# Designing a minibinder for thymidine kinase

The target is thymidine kinase from the Terrabacteria group, or possibly one domain of it.

Target sequence: MNIIYIGKINEGKTTALKKHYENNQVGDGFISVKKMINDRVHSYISIRLSTNDEKVILMHEQFFNKDFSVAGKIGPYIINLLTLQSIEKSIMKMISEHVEPIILDEIGVLELKGYGYDYIFRKIINSKSQFIISVREDLVDEVISKYQLKDVKVIHI

Starting minibinder: MSKKVEIFLLNKEEFEKAAKELIAKVEAGEKLEPIILSYKDPDTGNISEVSYDGEKVTYKKVDYDDN

Computed backbone of the complex, before any changes:
């Protein structure tokens, strides 16, 4: 059974994914938390659930200082492409080792455009691995349609 | 931060065109702001980068360890 947690922006989707992992003690994956400085979004931090390892994956362009070795720009954010690739390699290993469910926060506008987690989520789907994802509620129909998701349980936060 | 770095995440055709144009401009001695051009292959996930730091152009490719 695959699960999609839906809700509005900042409505607790990341917390729901983290609680699912903590309550069930199976699988692995990545959640994303927002870092604020002076009431502005500074960056998004990727956290691996099994290890609590943290890495900056997105930084708002106004705070970018060339710490990223390989970077792309998506809207107002600079993505660390090496961090993205590291996450993707970790998930590839989860797939090969049959670590399930694979928990991934979040599938949204970037992935609908073919960026962000689009590549690795397609790998998860094609491998038939069980997944748990978060999606903004106004995007869920588009996400289900793009990825042709079947046998999914949608849980409203 | 006031210093501009132009950063682009491009498809294959855009990346090849922009990289060629960047190299030609640098060889011609044009004064350019630092720039990062990136391409992530949608089928393999591999990343290619062409960057200019204000002095030289550097090419970098970051592949998965293919099996």
């Amino acid at each position: 059974m695959n699960i999609i947690y839906i809700g509005k922006i900042n409505e607790g989707k990341t917390t729901a994914l983290k609680k699912h992992y903590e309550n069930n003690q199976v699988g692995d994956g990545f959640i994303s938390v927002k870092k604020m400085i002076n009431d502005r979004v500074h960056s998004y931090i990727s956290i691996r659930l099994s290890t609590n390892d943290e890495k900056v994956i997105l930084m708002h362009e106004q705070f970018f200082n060339k710490d990223f070795s390989v970077a792309g720009k998506i809207g107002p954010y600079i993505i660390n492409l090496l961090t993205l690739q590291s996450i993707e390699k970790s998930i590839m290993k989860m797939i090969s080792e049959h670590v399930e469910p694979i928990i991934l926060d979040e599938i949204g506008v970037l992935e609908l455009k073919g960026y962000g987690y689009d590549y690795i989520f397609r790998k998860i789907i094609n491998s038939k691995s069980q997944f748990i994802i978060s999606v903004r509620e106004d995007l869920v129909d588009e996400v289900i349609s793009k990825y042709q998701l079947k046998d999914v349980k949608v849980i409203h936060i | 931060m006031s210093k501009k770095v132009e950063i682009f995440l491009l498809n294959k055709e855009e990346f090849e065109k922009a990289a060629k144009e960047l190299i030609a401009k640098v060889e011609a001695g044009e004064k350019l702001e630092p720039i990062i051009l990136s391409y992530k292959d949608p089928d393999t996930g591999n990343i290619s980068e062409v960057s200019y730091d204000g002095e030289k152009v550097t090419y970098k490719k970051v592949d998965y360890d293919d099996n």

Nothing here has been tested at the bench; all structures and effects on binding are computed predictions.

## The strands and their flanking loops

Problem: Trial 1 makes K40M/E49F/D63Y in the starting binder, the first incumbent. K40 lies against target L84 and forms a salt bridge with target E88, E49 rests on target V70, and D63 grazes target Q85 and K89. What happens when these charges give way to hydrophobic side chains?

Solution: The combination is predicted to be severely damaging, and the incumbent stays. No reliable binding pose emerges. Losing the salt bridge is a plausible cause, though the changes cannot be separated.

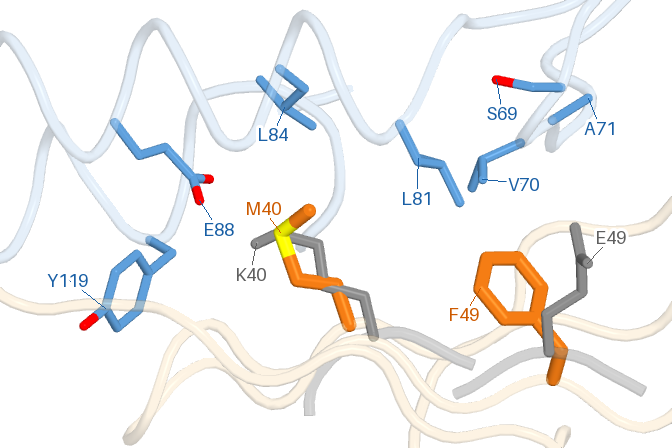
K40M and E49F near target V70, L84 and E88, with old side chains in gray, new ones in orange and target residues in blue. Throughout, dashed lines are the polar contacts of just the one model drawn; the text goes by what most predictions agree on, which may be fewer bonds.

Problem: Trial 2 tries I7V/L9M on the binder's first strand. I7 nestles among target F64, A71, G72, K73 and I78, while L9 meets target G72, I74 and Y115. How do two conservative swaps fare?

Solution: They are predicted to destabilize the complex greatly and are dropped. The binder cannot be placed with confidence. Valine is shorter and methionine more flexible, so this patch may depend on shape as well as hydrophobicity.

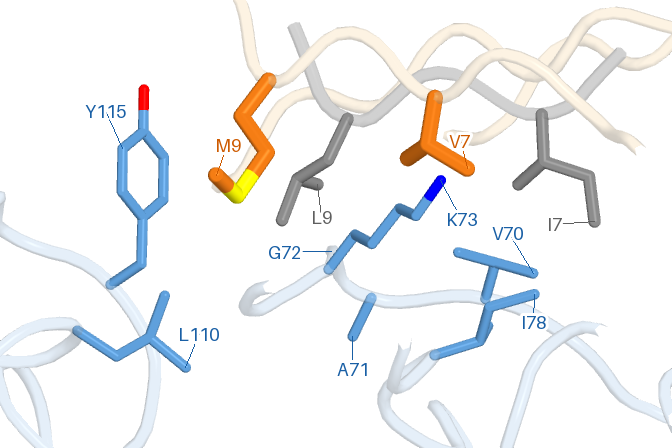
I7V and L9M beside target A71, G72, K73, I78 and Y115.

Problem: Trial 3 is V5L/Y64D. Binder V5 touches target K66. In another loop, Y64 lies across target Q85, E88, K89 and Y119, hydrogen bonding to E88. What follows?

Solution: This variant is expected to be a far weaker binder and is set aside. Its pose is uncertain, but aspartate would remove a broad packing surface and put negative charge near target E88.

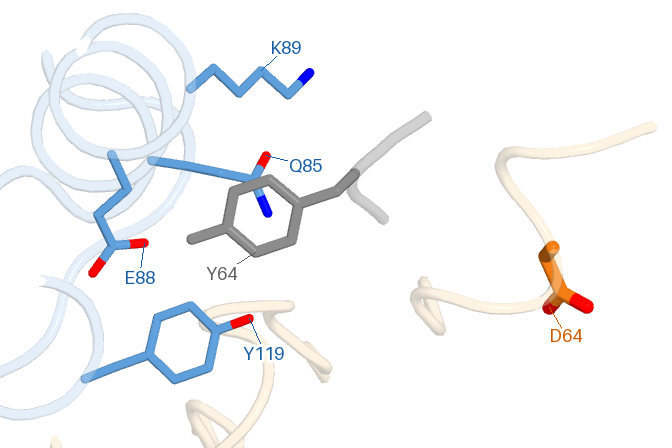
Y64D, overlaid on the earlier design's pose, with target Q85, E88, K89 and Y119.

Problem: Trial 4 combines D43L/T44Y/I47M. Binder D43 skims target Y119, and T44 makes a backbone hydrogen bond to it. On the third strand, I47 sits against target V70, L81 and Q85. How does the complex respond?

Solution: The set is predicted to be strongly deleterious and is not kept. With no dependable pose, the cause is unclear. Bulkier residues may distort the loop, or methionine may fit less snugly than branched isoleucine.

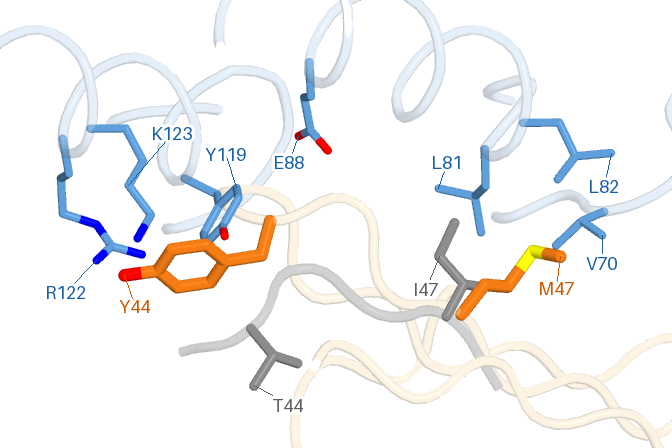
I47M and T44Y, overlaid on the earlier design's pose, with target V70, L81, Y119 and R122.

Problem: Trial 5 introduces F8K/Y64M. Binder F8, on the first strand, has no lasting target contact, while Y64 covers target Q85, E88, K89 and Y119 and hydrogen bonds to E88. What does replacing both rings do?

Solution: The pair is predicted to be advantageous and becomes the incumbent. M64 touches the same residues without the hydrogen bond, and K8 stays out of the interface. Methionine may settle more easily along the target helix, but lysine could also contribute indirectly.

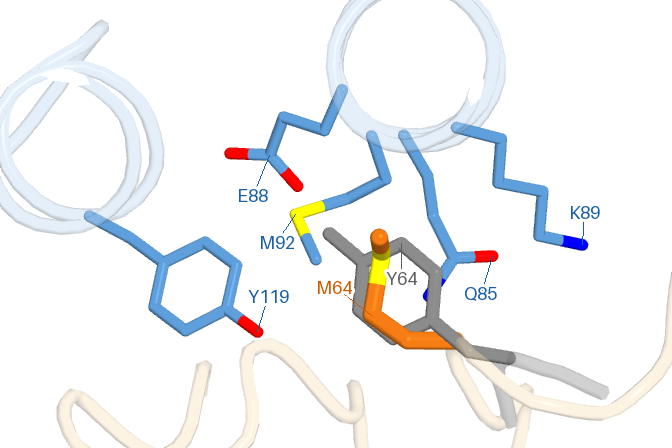
Y64M beside target Q85, E88, K89, M92 and Y119.

## The third strand and its neighbours

Problem: Trial 6 adds G45N/D63E to this incumbent. Binder G45 makes a backbone hydrogen bond to target Q85, and D63 lightly brushes target Q85 and K89. What comes of enlarging both?

Solution: A much weaker binder is expected, so neither change is retained. No trustworthy pose is found. Glycine allows close approach and unusual backbone angles, which a side chain at 45 might compromise.

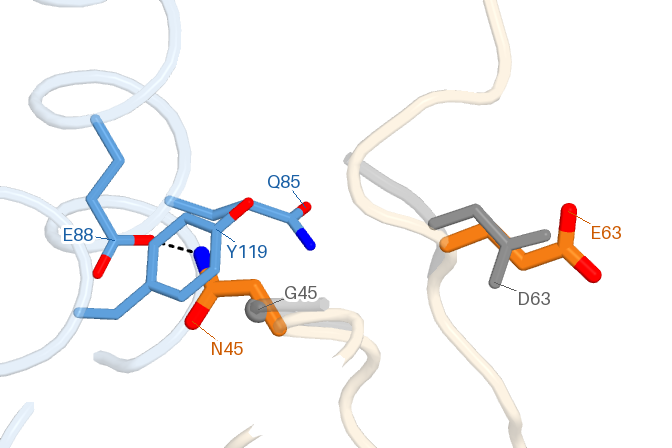
G45N and D63E with target Q85, E88 and Y119.

Problem: Trial 7 makes V5I/E49T/S51E. Binder V5 rests on target K66. On the third strand, E49 now only grazes target S69, V70 and A71, and S51 has no regular partner. How do these peripheral changes play out?

Solution: They are predicted to be highly beneficial, and all three join the incumbent. I5 leans on target F64, T49 skims target S69 and V70, and E51 just reaches S69. The unchanged binder I36 also settles against S69. Better packing along this target loop may explain the gain, though no single change can claim it.

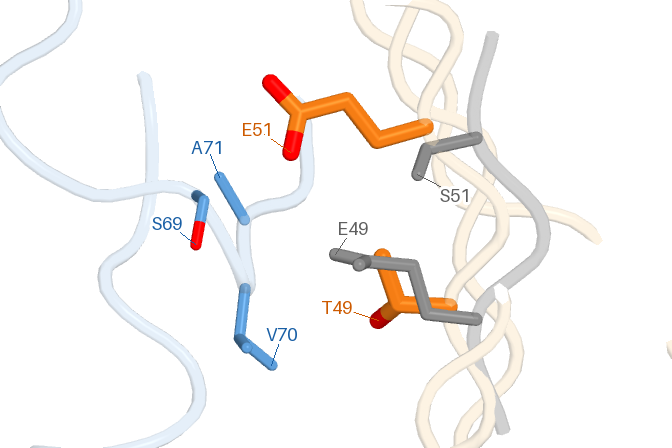
E49T and S51E beside target S69, V70 and A71.

Problem: Trial 8 tries T49Q/M64P. Binder T49 has only glancing contact with target S69 and V70, while M64 lies along target Q85, E88 and K89. What is the effect?

Solution: The pair is predicted to destabilize the complex severely and is discarded. The binding mode becomes uncertain. Proline restricts the backbone and lacks methionine's reach, making it the likelier cause, although glutamine may share the blame.

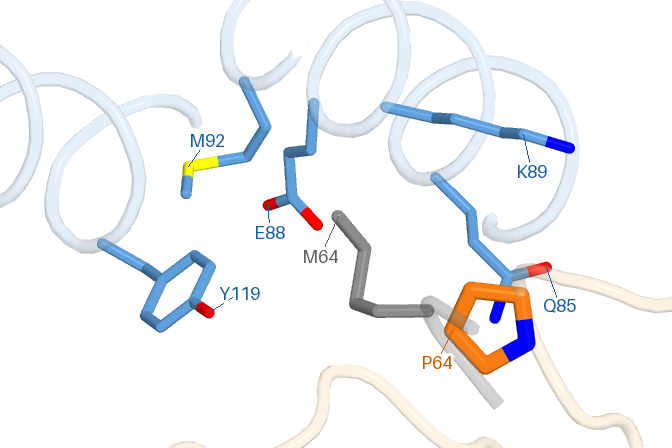
M64P with target Q85, E88, K89, M92 and Y119.

Problem: Trial 9 is L9W/I36T/E51G. Binder L9 contacts target G72, I74 and Y115. I36, on the second strand, presses on target S69, which E51 just reaches. What happens when one side chain grows and two shrink?

Solution: The result is predicted to be deleterious, and the incumbent holds. W9 adds contacts with target I79 and L81, but T36 merely grazes target A71 and G51 has no stable contact. Binder I5 leaves target F64, and binder D66 loses a backbone hydrogen bond to target K89. These losses appear to outweigh tryptophan's extra reach.

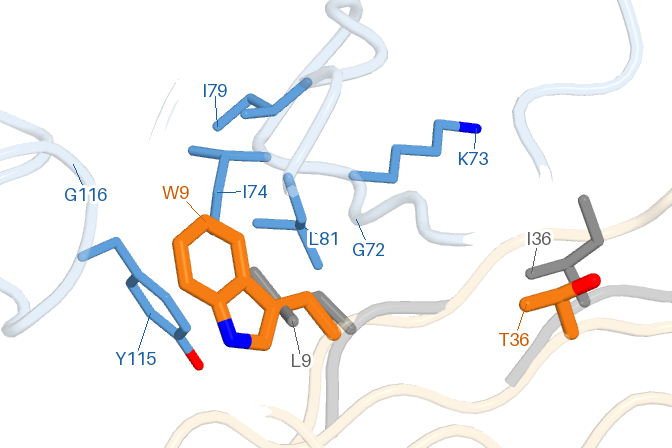
L9W and I36T with target G72, I74, I79, L81 and Y115.

## Along the target's helices

Problem: Trial 10 combines T49V/V62L/M64D. Binder T49 skims target S69 and V70. V62, on the fourth strand, touches target L82 and makes a backbone hydrogen bond to target Q85, while M64 covers target Q85, E88 and K89. How does this set fare?

Solution: It is predicted to be damaging and is left behind. V49 remains marginal, L62 meets target V70 and L82 without the hydrogen bond, and D64 disengages. Binder G45 and D66 lose their backbone bonds too. Repulsion between aspartate and target E88 may loosen this whole edge.

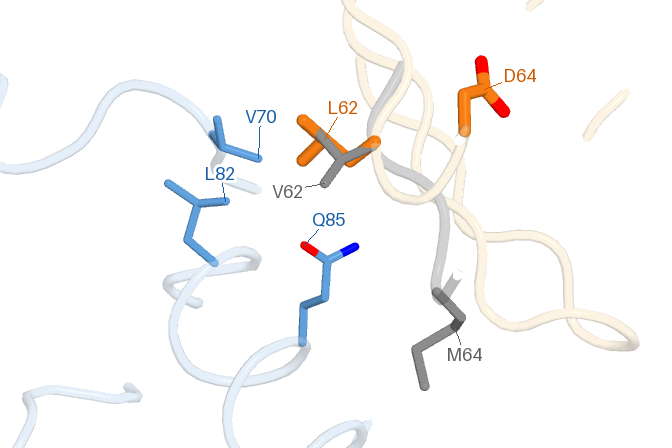
M64D and V62L near target V70, L82 and Q85, with the old binder overlaid on the new pose.

Problem: Trial 11 makes D43G/M64W. Binder D43 brushes target Y119, and M64 rests on target Q85, E88 and K89. What do a glycine and a large ring bring?

Solution: The variant is expected to be a far weaker binder and is dropped. G43 still brushes target Y119 and W64 adds target M92 and Y119, yet binder I36 and D66 lose their holds on target S69 and K89. The ring may shift the binder, or glycine may slacken its loop.

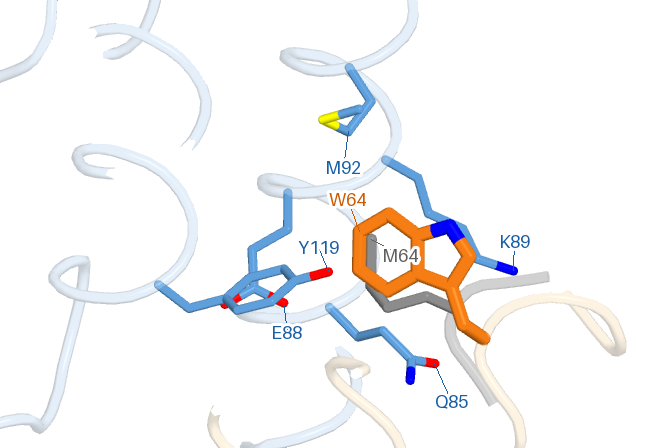
M64W beside target Q85, E88, K89, M92 and Y119.

Problem: Trial 12 pairs L9W/G45Y. Binder L9 sits against target G72, I74 and Y115, and the backbone of G45 bonds to target Q85. What do two new aromatics do?

Solution: Together they are predicted to be very damaging, leaving the incumbent in place. W9 adds target I79, L81 and L84. Y45 keeps its bond and reaches target E88, Y119 and I120, while binder I47 and T49 gain packing against target V70. However, binder P42, T44 and D66 lose backbone bonds to target R122, Y119 and K89, respectively. The added bulk probably displaces these loops.

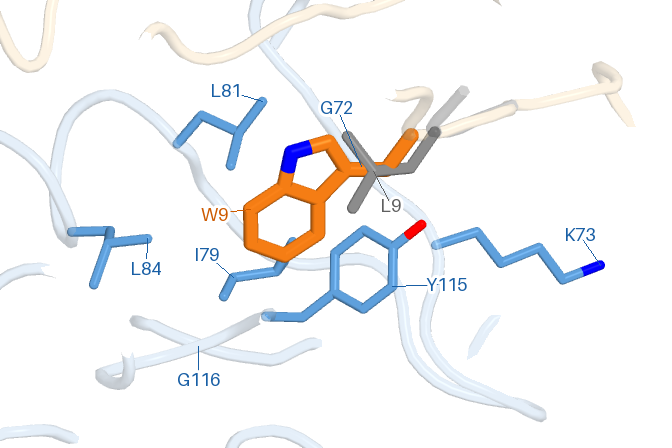
L9W among target G72, I79, L81, L84 and Y115.

Problem: Trial 13 tries I7G/I47P/M64W. Binder I7 fits among target F64, A71, G72, K73 and I78, I47 meets target L81 and Q85, and M64 meets target Q85, E88 and K89. What follows from changing all three sites?

Solution: The changes are predicted to destabilize the complex greatly, and none is kept. No convincing pose remains. Glycine removes a well-packed side chain and proline interrupts strand hydrogen bonding, so both interface and fold may suffer.

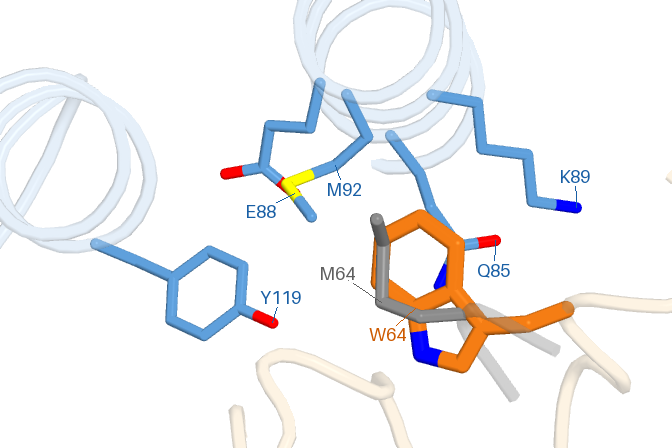
M64W, overlaid on the earlier design's pose, with target Q85, E88, K89, M92 and Y119.

## Around the rim

Problem: Trial 14 is D43L/D66Q. Binder D43 grazes target Y119, and D66 makes a backbone hydrogen bond to target K89. What happens without these two loop acids?

Solution: A weaker binder is expected, so both aspartates stay. L43 only skims target Y119 and K123, and Q66 makes no lasting contact. Binder I36 leaves target S69, and binder P42 loses its bond to target R122. The acids may help shape their loops or complement nearby positive charges.

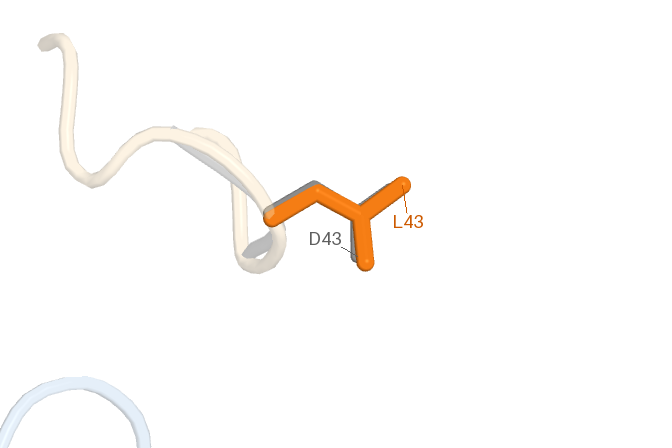
D43L, with no target residue close enough to be drawn.

Problem: Trial 15 makes I36K/I47T. Binder I36 lies against target S69, and I47 against target L81 and Q85. How do polar replacements fare on these strands?

Solution: They are predicted to be highly deleterious and are not adopted. The binder has no well-defined placement. Threonine would offer target L81 less nonpolar surface, and lysine may pack less neatly at 36.

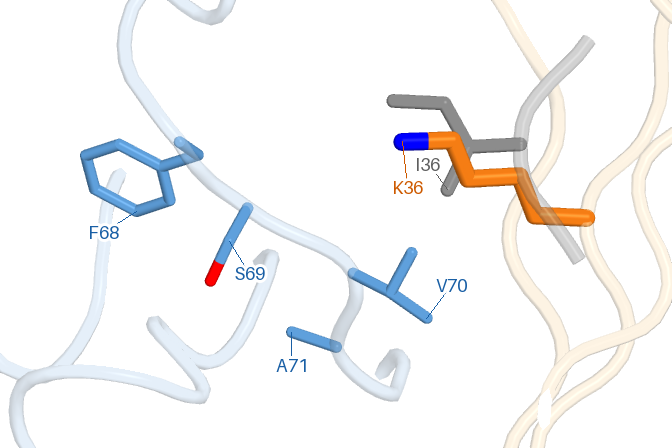
I36K beside target F68, S69, V70 and A71.

Problem: Trial 16 introduces T44S/M64N. Binder T44 bonds through its backbone to target Y119, and M64 spans target Q85, E88 and K89. What do smaller polar side chains do?

Solution: This variant is expected to be a much weaker binder, and the incumbent remains. S44 keeps its bond, while N64 touches target Q85 and hydrogen bonds to target E88. Binder I5, I36 and D66 lose their contacts. The new hydrogen bond seems a poor substitute for methionine's packing, though serine's effect is not isolated.

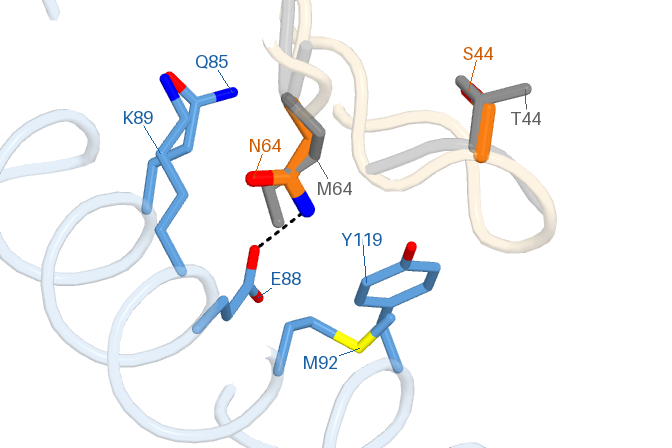
M64N and T44S with target Q85, E88, K89, M92 and Y119.

Problem: Trial 17 tries I36R/T44I. Binder I36 rests on target S69, and T44 has its backbone bond to target Y119. How does the interface respond?

Solution: The pair is predicted to be severely damaging and is discarded. R36 keeps target S69 and adds a hydrogen bond to the backbone of target F68, while I44 retains its bond. These local contacts do not explain the result, though binder I5 and D66 lose theirs with target F64 and K89.

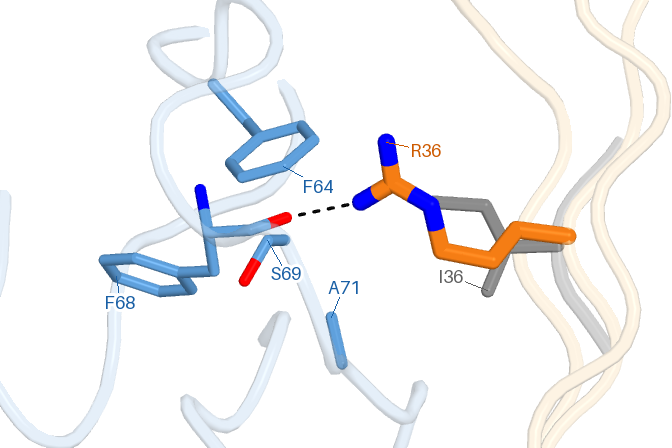
I36R near target F64, F68, S69 and A71.

Problem: Trial 18 combines K3D/K60L/D66E. Binder K3 sits in a loop with no regular target partner, K60 on the fourth strand brushes target V70, and D66 bonds through its backbone to target K89. What does a more negative binder do?

Solution: The set is predicted to destabilize the complex and is not kept. D3, L60 and E66 only graze target N65, V70 and K89, respectively. The lost backbone bond may matter, as may the shift in charge.

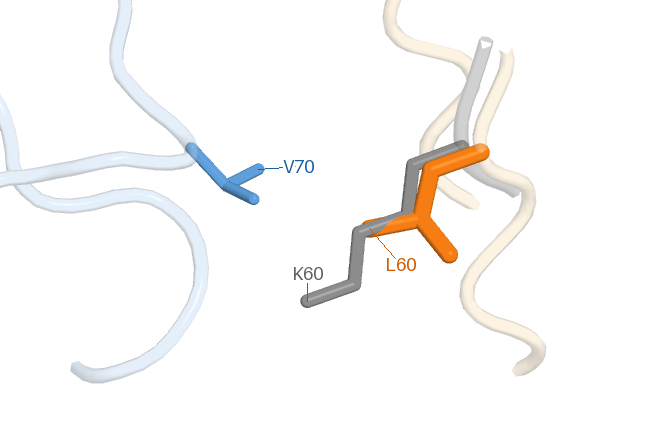
K60L beside target V70.

## The whole interface

The best design comes from trial 7, carries V5I/F8K/E49T/S51E/Y64M, and is expected to be a far stronger binder than the start.

Final sequence: MSKKIEIKLLNKEEFEKAAKELIAKVEAGEKLEPIILSYKDPDTGNISTVEYDGEKVTYKKVDMDDN

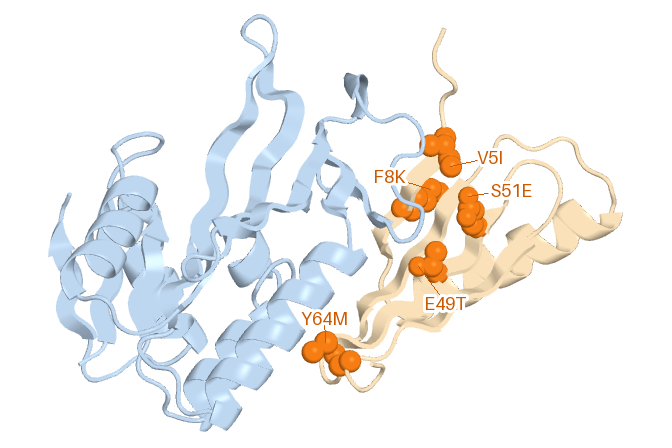
The final complex, with the target in pale blue, the binder in pale orange and side chains that differ from the start as orange spheres.

The predictions favor medium-sized hydrophobic side chains, although every trial bundles changes, so individual preferences remain inferences. Binder I7 and L9 cover the target strand around G72, flanked by I5 on target F64 and I36 on target S69. Binder I47, V62 and a flexible M64 line the target helix from L81 to K89.

The favored design also keeps a positive K40 opposite target E88 and a small hydroxyl, S38, bonded to the backbone of target A71. Backbone hydrogen bonds run from binder P42, T44, G45 and D66 to target R122, Y119, Q85 and K89, respectively, with another from V62 to target Q85.

The predictions disfavor combinations that shrink binder position 7, replace isoleucine at 36 or 47, add a side chain at 45, or remove aspartate at 43 or 66. The same goes for tryptophan at 9 or 64, and for proline or short polar residues at 64. Against this target, they favor preserving the fit across the whole interface over adding contacts at one spot.